A binder for this site on YOR238W, an uncharacterized protein from Saccharomyces cerevisiae, faces a mixed chemical problem. The largely helical surface offers nonpolar side chains to cover, but acids and bases lie among them, and burying a charge without a partner costs energy.

The target sequence is: MDEKVELILVPCHSIWKSSSHPSDNSVNLGQLPEYWHLAPFQYEGNDHLAFIKHGLTAIKLLLQRFDTATVIFSGSQTKKEAGAISEAQSYYFLFEKLIRYVMSNDNIDVPNFDNELRLLLKEVKNLLSSQNVNVDELFYGGSITTEEFSLDSFDNLIYSIYRFEEVNKKFPQKITIIGFAFKMPRFISCHAKAIDYPQSNITYIGIDPKPANYNQTQLSKYYDDLVQMEDKNALSLFSSDWYATKDRLLTKKRSRNPFNRTAPYAQNIFCKENGKRIEGIEDDEEYFETKIKCKMPWSSPRQ

The starting binder is a nanobody: QLQLVESGGGLVQAGGSLRLSCTASESDYAMGWFRQGPGKEREFVASISWSGGSTYYADSVKGRFTISRDNAKNTLYLQMNSLKSEDTAVYYCAAGEWYSDLSYDYWGKGTRVTVSS

Backbone model:
């Protein structure tokens, strides 16, 4: 009689092109960069393979915790050229296709998957088989769902918490985030603290992009550049704009909403009654102390 | 908002060269070139890191095209040599942030390149 208590959150980073078909006899399982709407920087690190690793890791954890966890893919309709499909929905489609593929085929050596991804896929296949998993129940039974309104990493966390409550009728007691390792500080040290989510109840599993054919010097520079740009363009900005309501972060958020989506989460205090987001919080520490601290459904009691 | 303006397109005979430019209103982005040929989906051509230290090329242009940037001028370049008729396309300048869950891809309006045989 266990009820769902754990949110397994996968922030999404691109849109998979389900209609792209190889000219050979292979199948589109997201293994090539042209199967995705990638940004220019997502090619060097083979980011699309990291996206697949994130989702498969989430499904692996769900299979180990099926009675108590819900997986949520989180990301909005962020790419005009992709049309009215969200990042989250495209992940949901891809992972259903991938899971059905591995259940239907003895040979699951997917061309262009790297070694880590091949091993992870085999682990997932073994769990599916050993547990005699019904794939329809896995995907259509409410254990895997989407959050389709997030426009930044702050939204990924707070909207997925409310989506979890929408589906399960209670807030998550535990959160596991699966994403890029270089992004961990913004989620744990900024976002979770800004919404008063207990640090002991949130875990981050990081899997970074991996450039092909780089020597150790090139790899070190690649990862140093990632950390530097993360600090400059995200972590330091969120440190002074906790709720993404001002200046550069707000401008970026607005630019990610080409289809004018408005989140439906009525209990979310960061949205006004008309569904529009609160903007222009001048003093974030005061806002936290007066509106958030010890006042969220997930807050720890004051001591 | 980031704004991207391309220039340098035109008509050129096969074997010729063109240099495309893209001026950005801001810096601090990874930048690249994409192209869309008649009746085709948009495809990747080349990208360069925000520092200019790393470059990447599609196999179809490797050895013929060179991407570079001048961060003092917020300008991205694509030197296209040994042009072929299959290089005919609208070429787009694009920019994106390294933490893709926060980024919307920024695109220029494009500049047309026509390679006559």
């Amino acid at each position: 009689m266990d009820e769902k208590v754990e949110l397994i959150l996968v922030p999404c980073h691109s849109i998979w092109k389900s209609s792209s078909h190889p000219s050979d006899n292979s199948v589109n399982l997201g293994q090539l960069p042209e199967y995705w709407h990638l940004a220019p920087f997502q090619y060097e690190g083979n980011d699309h393979l990291a996206f697949i690793k994130h989702g498969l890791t989430a499904i692996k954890l769900l299979l180990q915790r099926f009675d108590t966890a819900t997986v949520i893919f989180s990301g909005s309709q962020t790419k005009k050229e992709a049309g009215a499909i969200s990042e989250a929905q495209s992940y949901y489609f891809l992972f259903e296709k991938l899971i059905r593929y591995v259940m239907s085929n003895d040979n699951i050596d997917v061309p262009n998957f790297d070694n880590e991804l091949r091993l992870l896929l085999k682990e997932v296949k073994n769990l599916l088989s050993s547990q005699n998993v019904n794939v329809d129940e896995l995907f259509y039974g409410g254990s895997i769902t989407t959050e389709e309104f997030s426009l930044d990493s702050f939204d990924n966390l707070i909207y997925s918490i409310y989506r979890f409550e929408e589906v399960n009728k209670k807030f998550p007691q535990k959160i596991t985030i699966i994403g890029f390792a270089f992004k961990m500080p913004r989620f744990i040290s900024c976002h979770a603290k800004a919404i008063d989510y207990p640090q002991s109840n949130i875990t981050y599993i990081g899997i970074d992009p991996k450039p092909a054919n780089y020597n150790q010097t090139q790899l070190s520079k690649y990862y140093d550049d990632l950390v530097q740009m993360e600090d400059k363009n995200a972590l330091s900005l969120f440190s002074s704009d906790w709720y993404a309501t001002k200046d550069r972060l707000l401008t970026k958020k607005r630019s990610r909403n080409p289809f004018n989506r408005t989140a439906p989460y009525a209990q979310n205090i960061f949205c006004k009654e008309n569904g529009k987001r609160i903007e222009g919080i001048e003093d974030d520490e005061e806002y936290f102390e007066t509106k958030i601290k010890c006042k969220m459904p997930w807050s720890s009691p004051r001591q | 908002q980031l704004q991207l303006v391309e220039s340098g397109g035109g008509l050129v005979q096969a074997g010729g060269s063109l240099r495309l430019s893209c001026t950005a209103s801001e810096s601090d982005y990874a930048m690249g070139w994409f192209r869309q040929g008649p009746g085709k989906e948009r495809e990747f051509v080349a990208s360069i890191s925000w520092s200019g230290g790393s470059t990447y090329y599609a196999d179809s242009v490797k050895g013929r095209f060179t991407i570079s940037r001048d961060n003092a001028k917020n300008t991205l370049y694509l030197q296209m040599n040994s042009l072929k008729s299959e290089d005919t396309a609208v070429y787009y300048c694009a920019a994106g942030e390294w933490y893709s869950d926060l980024s919307y891809d920024y695109w220029g309006k494009g500049t047309r390149v026509t390679v006559s045989s």

Residues are numbered sequentially along each chain, without an antibody numbering scheme. All structures and binding effects here are computed, and only experiment could confirm them. Each step makes one or more swaps in the binder and is compared with the running best, initially the starting design.

Step 1 is Glu26Gly + Ser27Phe + Tyr29Ser. Of the old residues, only Tyr29 reaches the target, grazing its Arg248. The predicted outcome is no real change in binding. None of the replacements makes a lasting contact, which suggests that these positions contribute little, and the starting design stays.

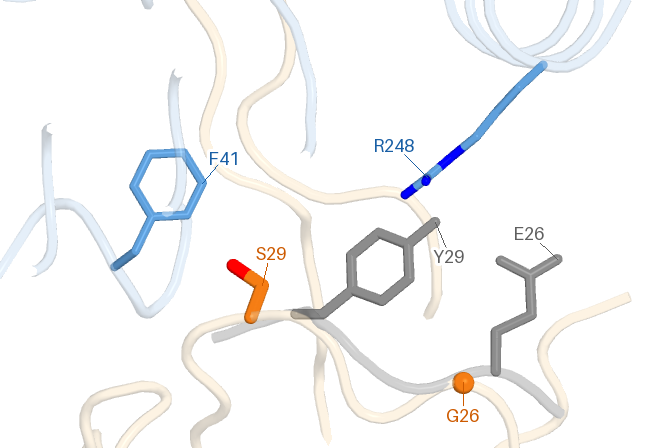
Tyr29Ser and Glu26Gly, with old side chains in gray, new ones in orange, and target Phe41 and Arg248 in blue. Only one of the repeated predictions is pictured each time, with dashes for its possible hydrogen bonds; the text goes by what most predictions agree on, which may be fewer bonds.

Step 2, Tyr56Leu, replaces a ring that rests against target Glu44. With leucine in place, predicted binding falls. Leu56 lies against target Tyr43, the binder shifts, and its Phe34 leaves target Pro40. New hydrogen bonds elsewhere do not compensate, so the tyrosine may help seat the whole binder.

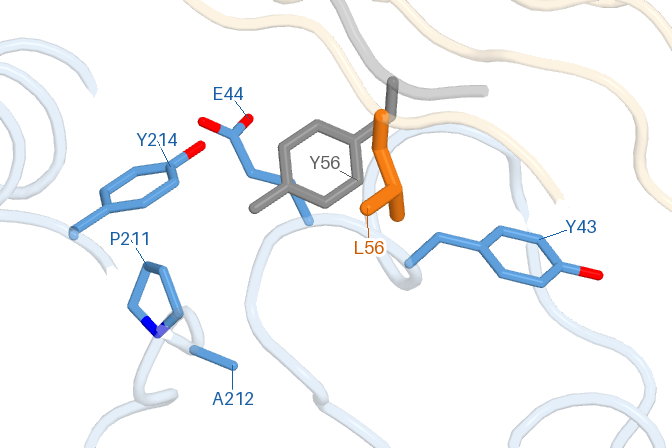
Tyr56Leu, with target Tyr43, Glu44 and Tyr214.

Step 3, Glu26Thr, changes a residue with no stable partner on the target. For this variant, the computed affinity holds steady. Threonine finds no partner either, and although some contacts appear elsewhere, the charge at position 26 seems dispensable.

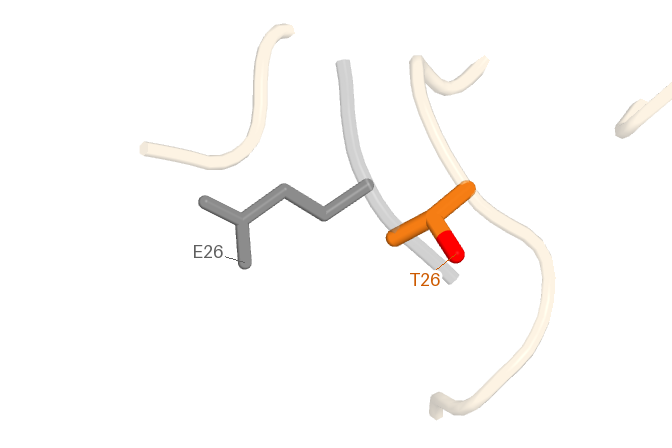
Glu26Thr, with no target residue near enough to draw.

Step 4 is Glu26Gly + Ala30Thr. Glu26 is outside the interface, while Ala30 touches target Phe41. On this prediction, the pair would make binding no different. Thr30 reaches target Pro40 as well as Phe41, but the cost of burying its hydroxyl may offset the extra contact.

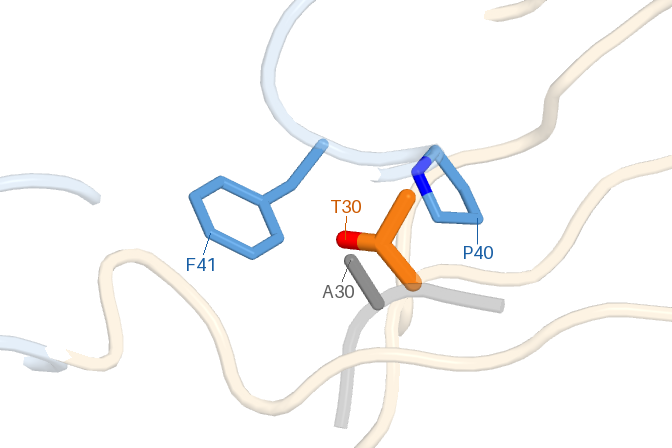
Ala30Thr, with target Pro40 and Phe41.

Step 5, Glu26Gly + Ser54Gln, pairs the same glycine with a change to a serine that brushes target Glu44. The modelled binder is likely on par with the running best. Gln54 meets target Tyr214 and the binder moves, making some contacts and breaking others in what may be an even trade.

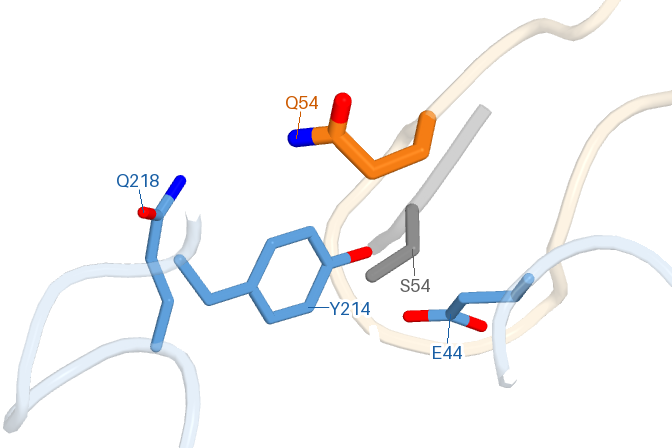
Ser54Gln, with target Glu44, Tyr214 and Gln218.

Step 6 is Glu26Gly + Trp98Tyr. Unlike Glu26, Trp98 sits well within the interface, in the third binding loop, covering target Phe41, Leu226 and Met229. The predicted outcome is a slight gain in binding, and both swaps are carried forward. Tyr98 gives up Leu226, keeps the others and adds a backbone hydrogen bond to target Asn233, while Gly26 touches nothing. A smaller ring may let the loop settle, although the two swaps are not tested apart.

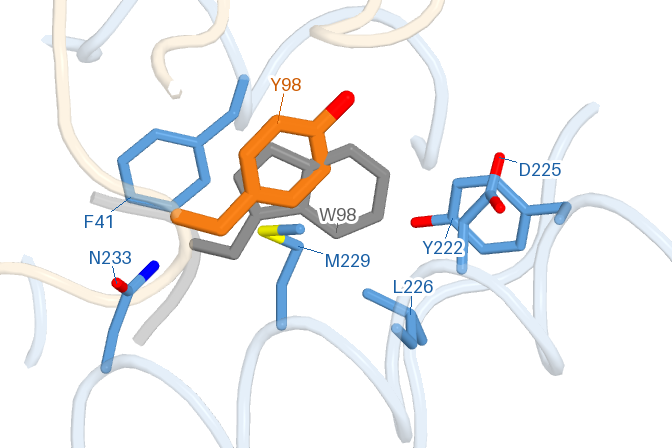
Trp98Tyr, with target Phe41, Leu226, Met229 and Asn233.

Step 7, Ala30Val + Tyr98Trp, enlarges two residues that both touch target Phe41. With these in place, modelled binding falls. Val30 adds target Pro40, and Trp98 spreads onto target Tyr222, Asp225 and Leu226 while keeping the backbone bond. More contact need not mean a better fit, and crowding around Phe41 is one possible cause.

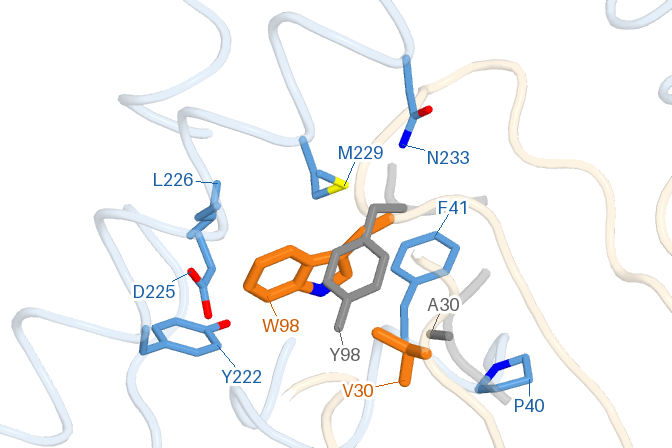
Tyr98Trp and Ala30Val, with target Pro40, Phe41, Tyr222 and Met229.

Step 8 is Ser54Thr + Tyr98Trp. In the running best, Ser54 hydrogen-bonds to target Glu44, and Tyr98 rests on target Phe41 and Met229. For this variant, the predicted affinity declines. Thr54 touches target Glu44 and Tyr214 without the hydrogen bond, and Trp98 adds target Tyr222. Either the missing bond or the larger ring could be responsible.

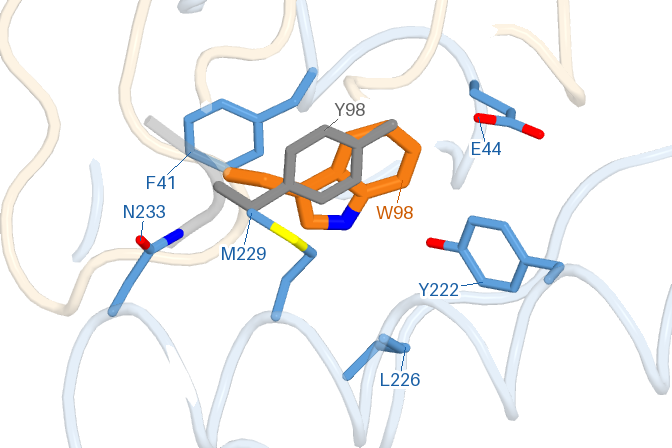
Tyr98Trp, with target Phe41, Tyr222 and Met229.

Step 9 is Tyr98Pro + Leu102Thr + Ser103Asp. Besides the tyrosine on target Phe41 and Met229, it changes two loop residues that skim target Thr78. On this prediction, binding would be no different. Pro98 preserves the tyrosine's contacts, so an aromatic ring seems unnecessary there. Thr102 meets target Lys252 and Arg256. Asp103 forms a backbone hydrogen bond to target Lys79 but approaches target Glu87, where repulsion may cancel any benefit.

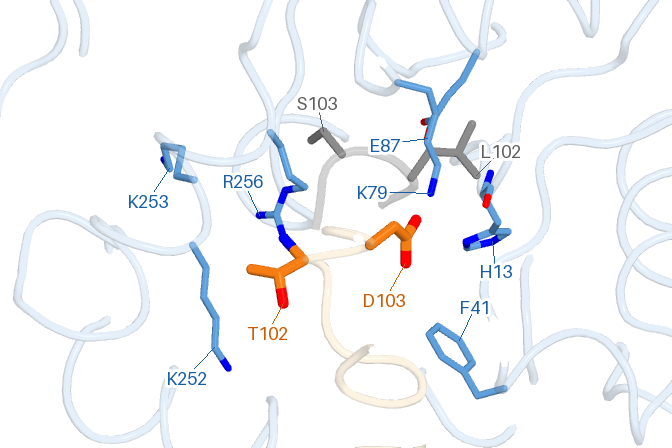
Leu102Thr and Ser103Asp, with the old binder overlaid on the new pose beside target Lys79, Glu87, Lys252 and Arg256.

Step 10 is Tyr98Trp + Ser100Gly. Tyr98 covers target Phe41 and Met229, while Ser100 lightly touches target Phe41, Lys252 and Arg256. The modelled binder is likely looser than the running best. Trp98 adds target Leu226, Gly100 grazes only Arg256, and binder Tyr104 comes off that arginine. Glycine may make the loop too flexible, though the recurring tryptophan is also a suspect.

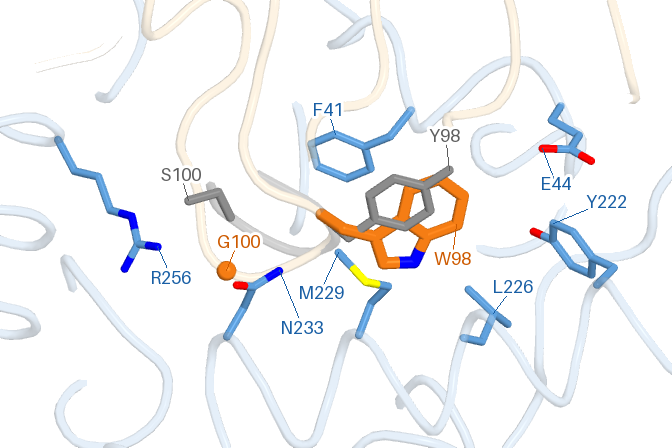
Tyr98Trp and Ser100Gly, with target Phe41, Leu226, Met229 and Arg256.

Step 11 is Ser47Tyr + Ser54Arg + Leu102Thr + Ser103Asp. Ser47 touches target Pro40, Ser54 bonds to target Glu44, and the other two skim target Thr78. The predicted outcome is a gain in binding, and all four swaps enter the running best.

Tyr47 covers target Pro40, Phe41 and Glu44, hydrogen-bonding to the last. Arg54 lies against target Tyr222 and forms salt bridges with target Glu44 and Asp225. Thr102 meets target Arg256, and Asp103 bonds to target Gln42. A ring over nonpolar surface and a positive charge between acids both make chemical sense, but no swap here can be credited alone.

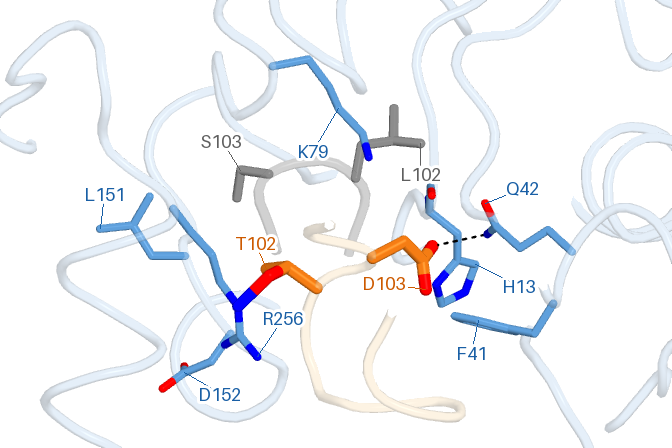
Leu102Thr and Ser103Asp, with the old binder overlaid on the new pose beside target Gln42, Lys79 and Arg256.

Step 12 is Tyr47Ile + Tyr98Trp + Thr102Glu. Both tyrosines now touch target Phe41 and hydrogen-bond to target Glu44, and Thr102 rests on target Arg256. With these swaps in place, computed binding falls. Ile47 keeps only target Pro40, and the binder shifts. Trp98 covers more surface and Glu102 bonds to target Lys252, Lys253 and Ser255, but losing the tyrosine bonds to Glu44 may outweigh these additions.

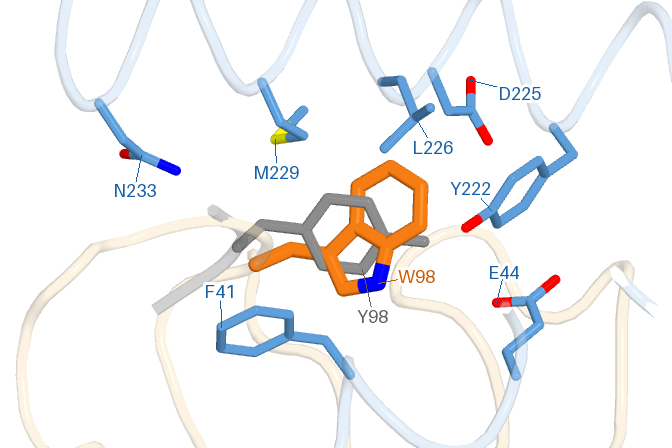
Tyr98Trp, with target Phe41, Glu44, Leu226 and Met229.

Step 13 is Ser49His + Gly96Ala + Tyr98Pro + Tyr106Val. Ser49 and Tyr106 have no lasting partners, Gly96 grazes target Phe41, and Tyr98 contacts target Phe41, Glu44, Asp225 and Met229. The predicted affinity improves slightly, and the set is kept. His49 hydrogen-bonds to Asp225, Ala96 rests on Phe41, Pro98 makes the backbone bond to target Asn233, and Val106 stays free. The alanine methyl may fill a small gap, while reduced packing by binder Arg54 may limit the gain.

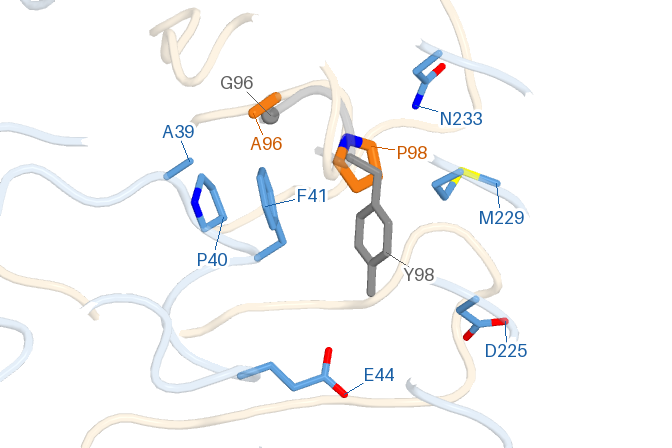
Tyr98Pro and Gly96Ala, with target Phe41, Met229 and Asn233.

Step 14 is Gly32Ile + Tyr47Leu + His49Ala + Tyr104Asp. Gly32 brushes target Pro40, Tyr47 spans target Pro40, Phe41 and Glu44, His49 bonds to target Asp225, and Tyr104 skims target Lys79, Ser255 and Arg256. On this prediction, binding would be far weaker. Ile32 presses on target Pro40 and Tyr43, Leu47 and Ala49 lack the old hydrogen bonds, and Asp104 has no partner. The binder moves, and its Ala30 and Ala96 leave Phe41. New bulk at 32, the loss of the ring at 47, or both may unseat this patch.

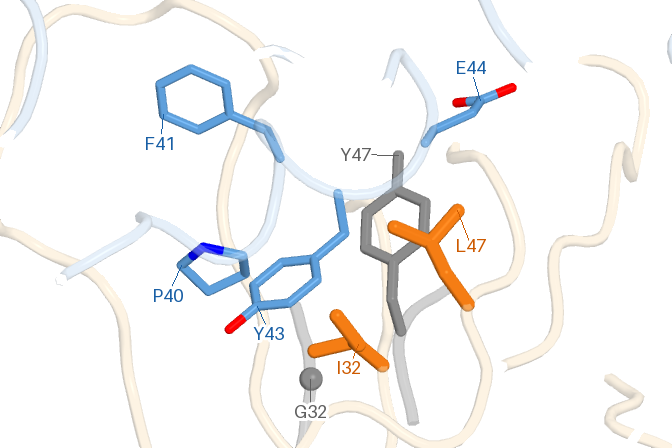
Tyr47Leu and Gly32Ile, with target Pro40, Phe41, Tyr43 and Glu44.

Step 15 is Ser27Phe + His49Ser + Tyr104Leu. Ser27 is free, His49 bonds to target Asp225, and Tyr104 skims the rim around target Ser255. The modelled binder is likely on par with the running best. Phe27 and Ser49 find no stable partners and Leu104 only grazes Ser255, so neither the histidine's bond nor the ring at 104 appears essential.

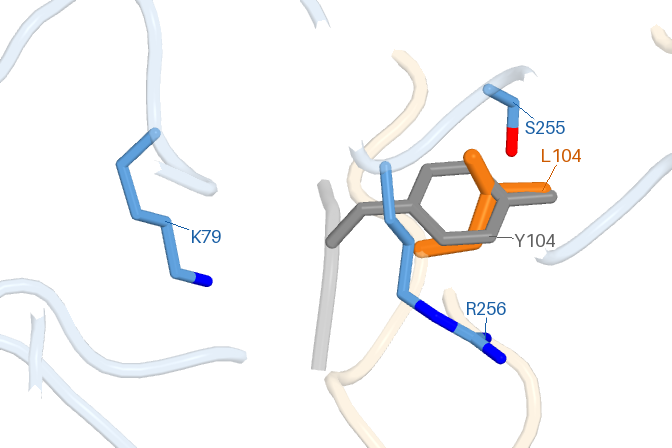
Tyr104Leu, with target Lys79, Ser255 and Arg256.

Step 16 is His49Ser + Ser100Ala + Tyr104Leu + Val106His. His49 and Tyr104 begin as in the previous step, Ser100 lightly touches target Lys183, Arg186, Asn233 and Lys252, and Val106 is free. The predicted outcome is a slight gain in binding, and these swaps are carried forward. The new residues hardly touch the target, so their own contacts do not explain it. The effect may be indirect, since binder Asp28 and Arg54 settle against target Lys232 and Asp225, respectively.

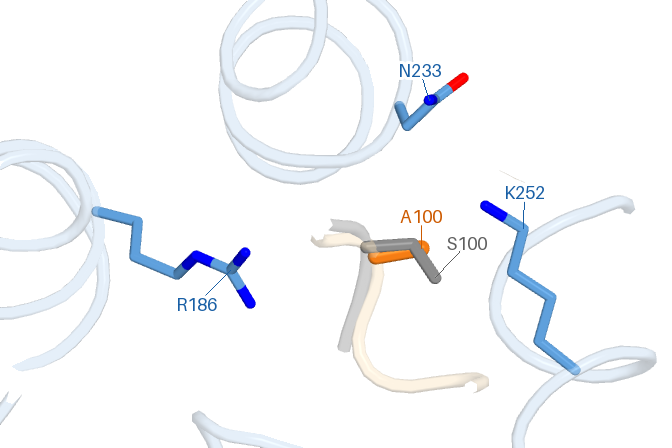
Ser100Ala, with target Arg186, Asn233 and Lys252.

Step 17 is Asp28Glu + Trp50His + Pro98Gln. Asp28 forms a salt bridge with target Lys232, Trp50 rests on target Met229, and Pro98 contacts target Phe41, Met229 and Asn233. With these swaps in place, predicted binding rises slightly, giving a new running best. Glu28 loses the salt bridge, while His50 and Gln98 inherit the old contacts. Binder Ala100 closes on Asn233 and binder Asp101 no longer crowds the like charge of target Asp152, so a small loop adjustment may account for the gain.

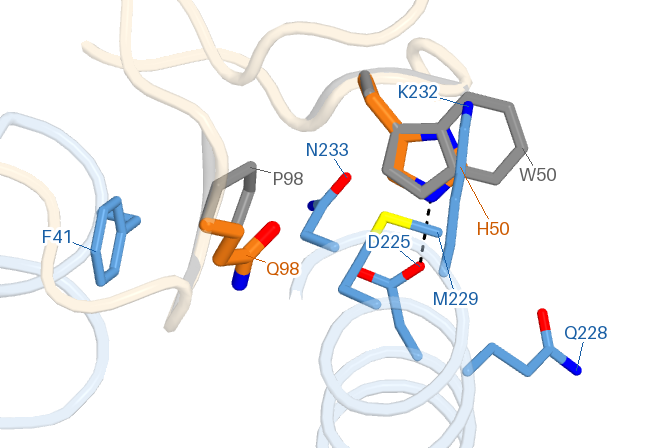
Pro98Gln and Trp50His, with target Phe41, Met229 and Asn233.

Step 18, Arg54Ile, replaces the residue that lies on target Tyr222 and bridges target Glu44 and Asp225. For this variant, the computed affinity declines sharply. Ile54 still touches Glu44 but cannot pair with either acid. Because the swap stands alone, it is good evidence that this spot favors a long, positively charged side chain.

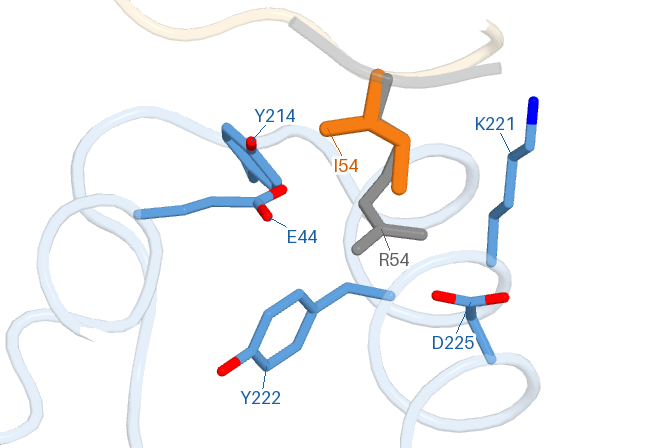
Arg54Ile, with target Glu44, Tyr222 and Asp225.

The best design overall is the one from step 17, with a confidently modelled interface and predicted binding far better than at the start. Its sequence is: QLQLVESGGGLVQAGGSLRLSCTASGSEYAMGWFRQGPGKEREFVAYISHSGGRTYYADSVKGRFTISRDNAKNTLYLQMNSLKSEDTAVYYCAAAEQYADTDLDHWGKGTRVTVSS

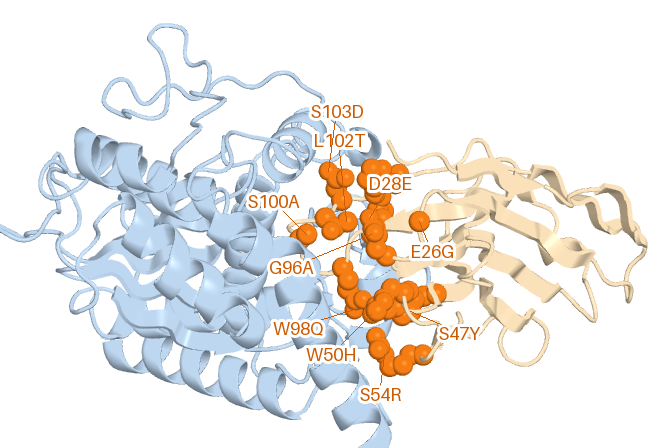
The final complex, with the target in pale blue, the binder in pale orange and side chains that differ from the start as orange spheres.

The predictions favor a binder that covers target Pro40, Phe41 and Tyr43 and satisfies the acids beside them. The clearest preferences, each tested by a single swap, are arginine at binder position 54, between target Glu44 and Asp225, and tyrosine over leucine at 56. Binder Phe34, Phe44 and Tyr47 supply aromatic cover, with the small Ala30 and Ala96 fitting against target Phe41. In the third loop, binder Tyr99 lies on target Phe41, Phe182 and Leu226, binder Glu97 pairs with target Arg248 and Lys252, and binder Asp101 pairs with target Lys183 and Arg186, although no swap tests these three positions.

Binder position 98 accepts tyrosine, proline or glutamine against target Phe41 and Met229, whereas every variant that restores tryptophan, always alongside other swaps, is predicted to bind less well. The predictions also disfavor isoleucine at 54 and the combinations that put an aliphatic residue at 47 or bulk at 32, and they offer little reward for changes at 26 and 27.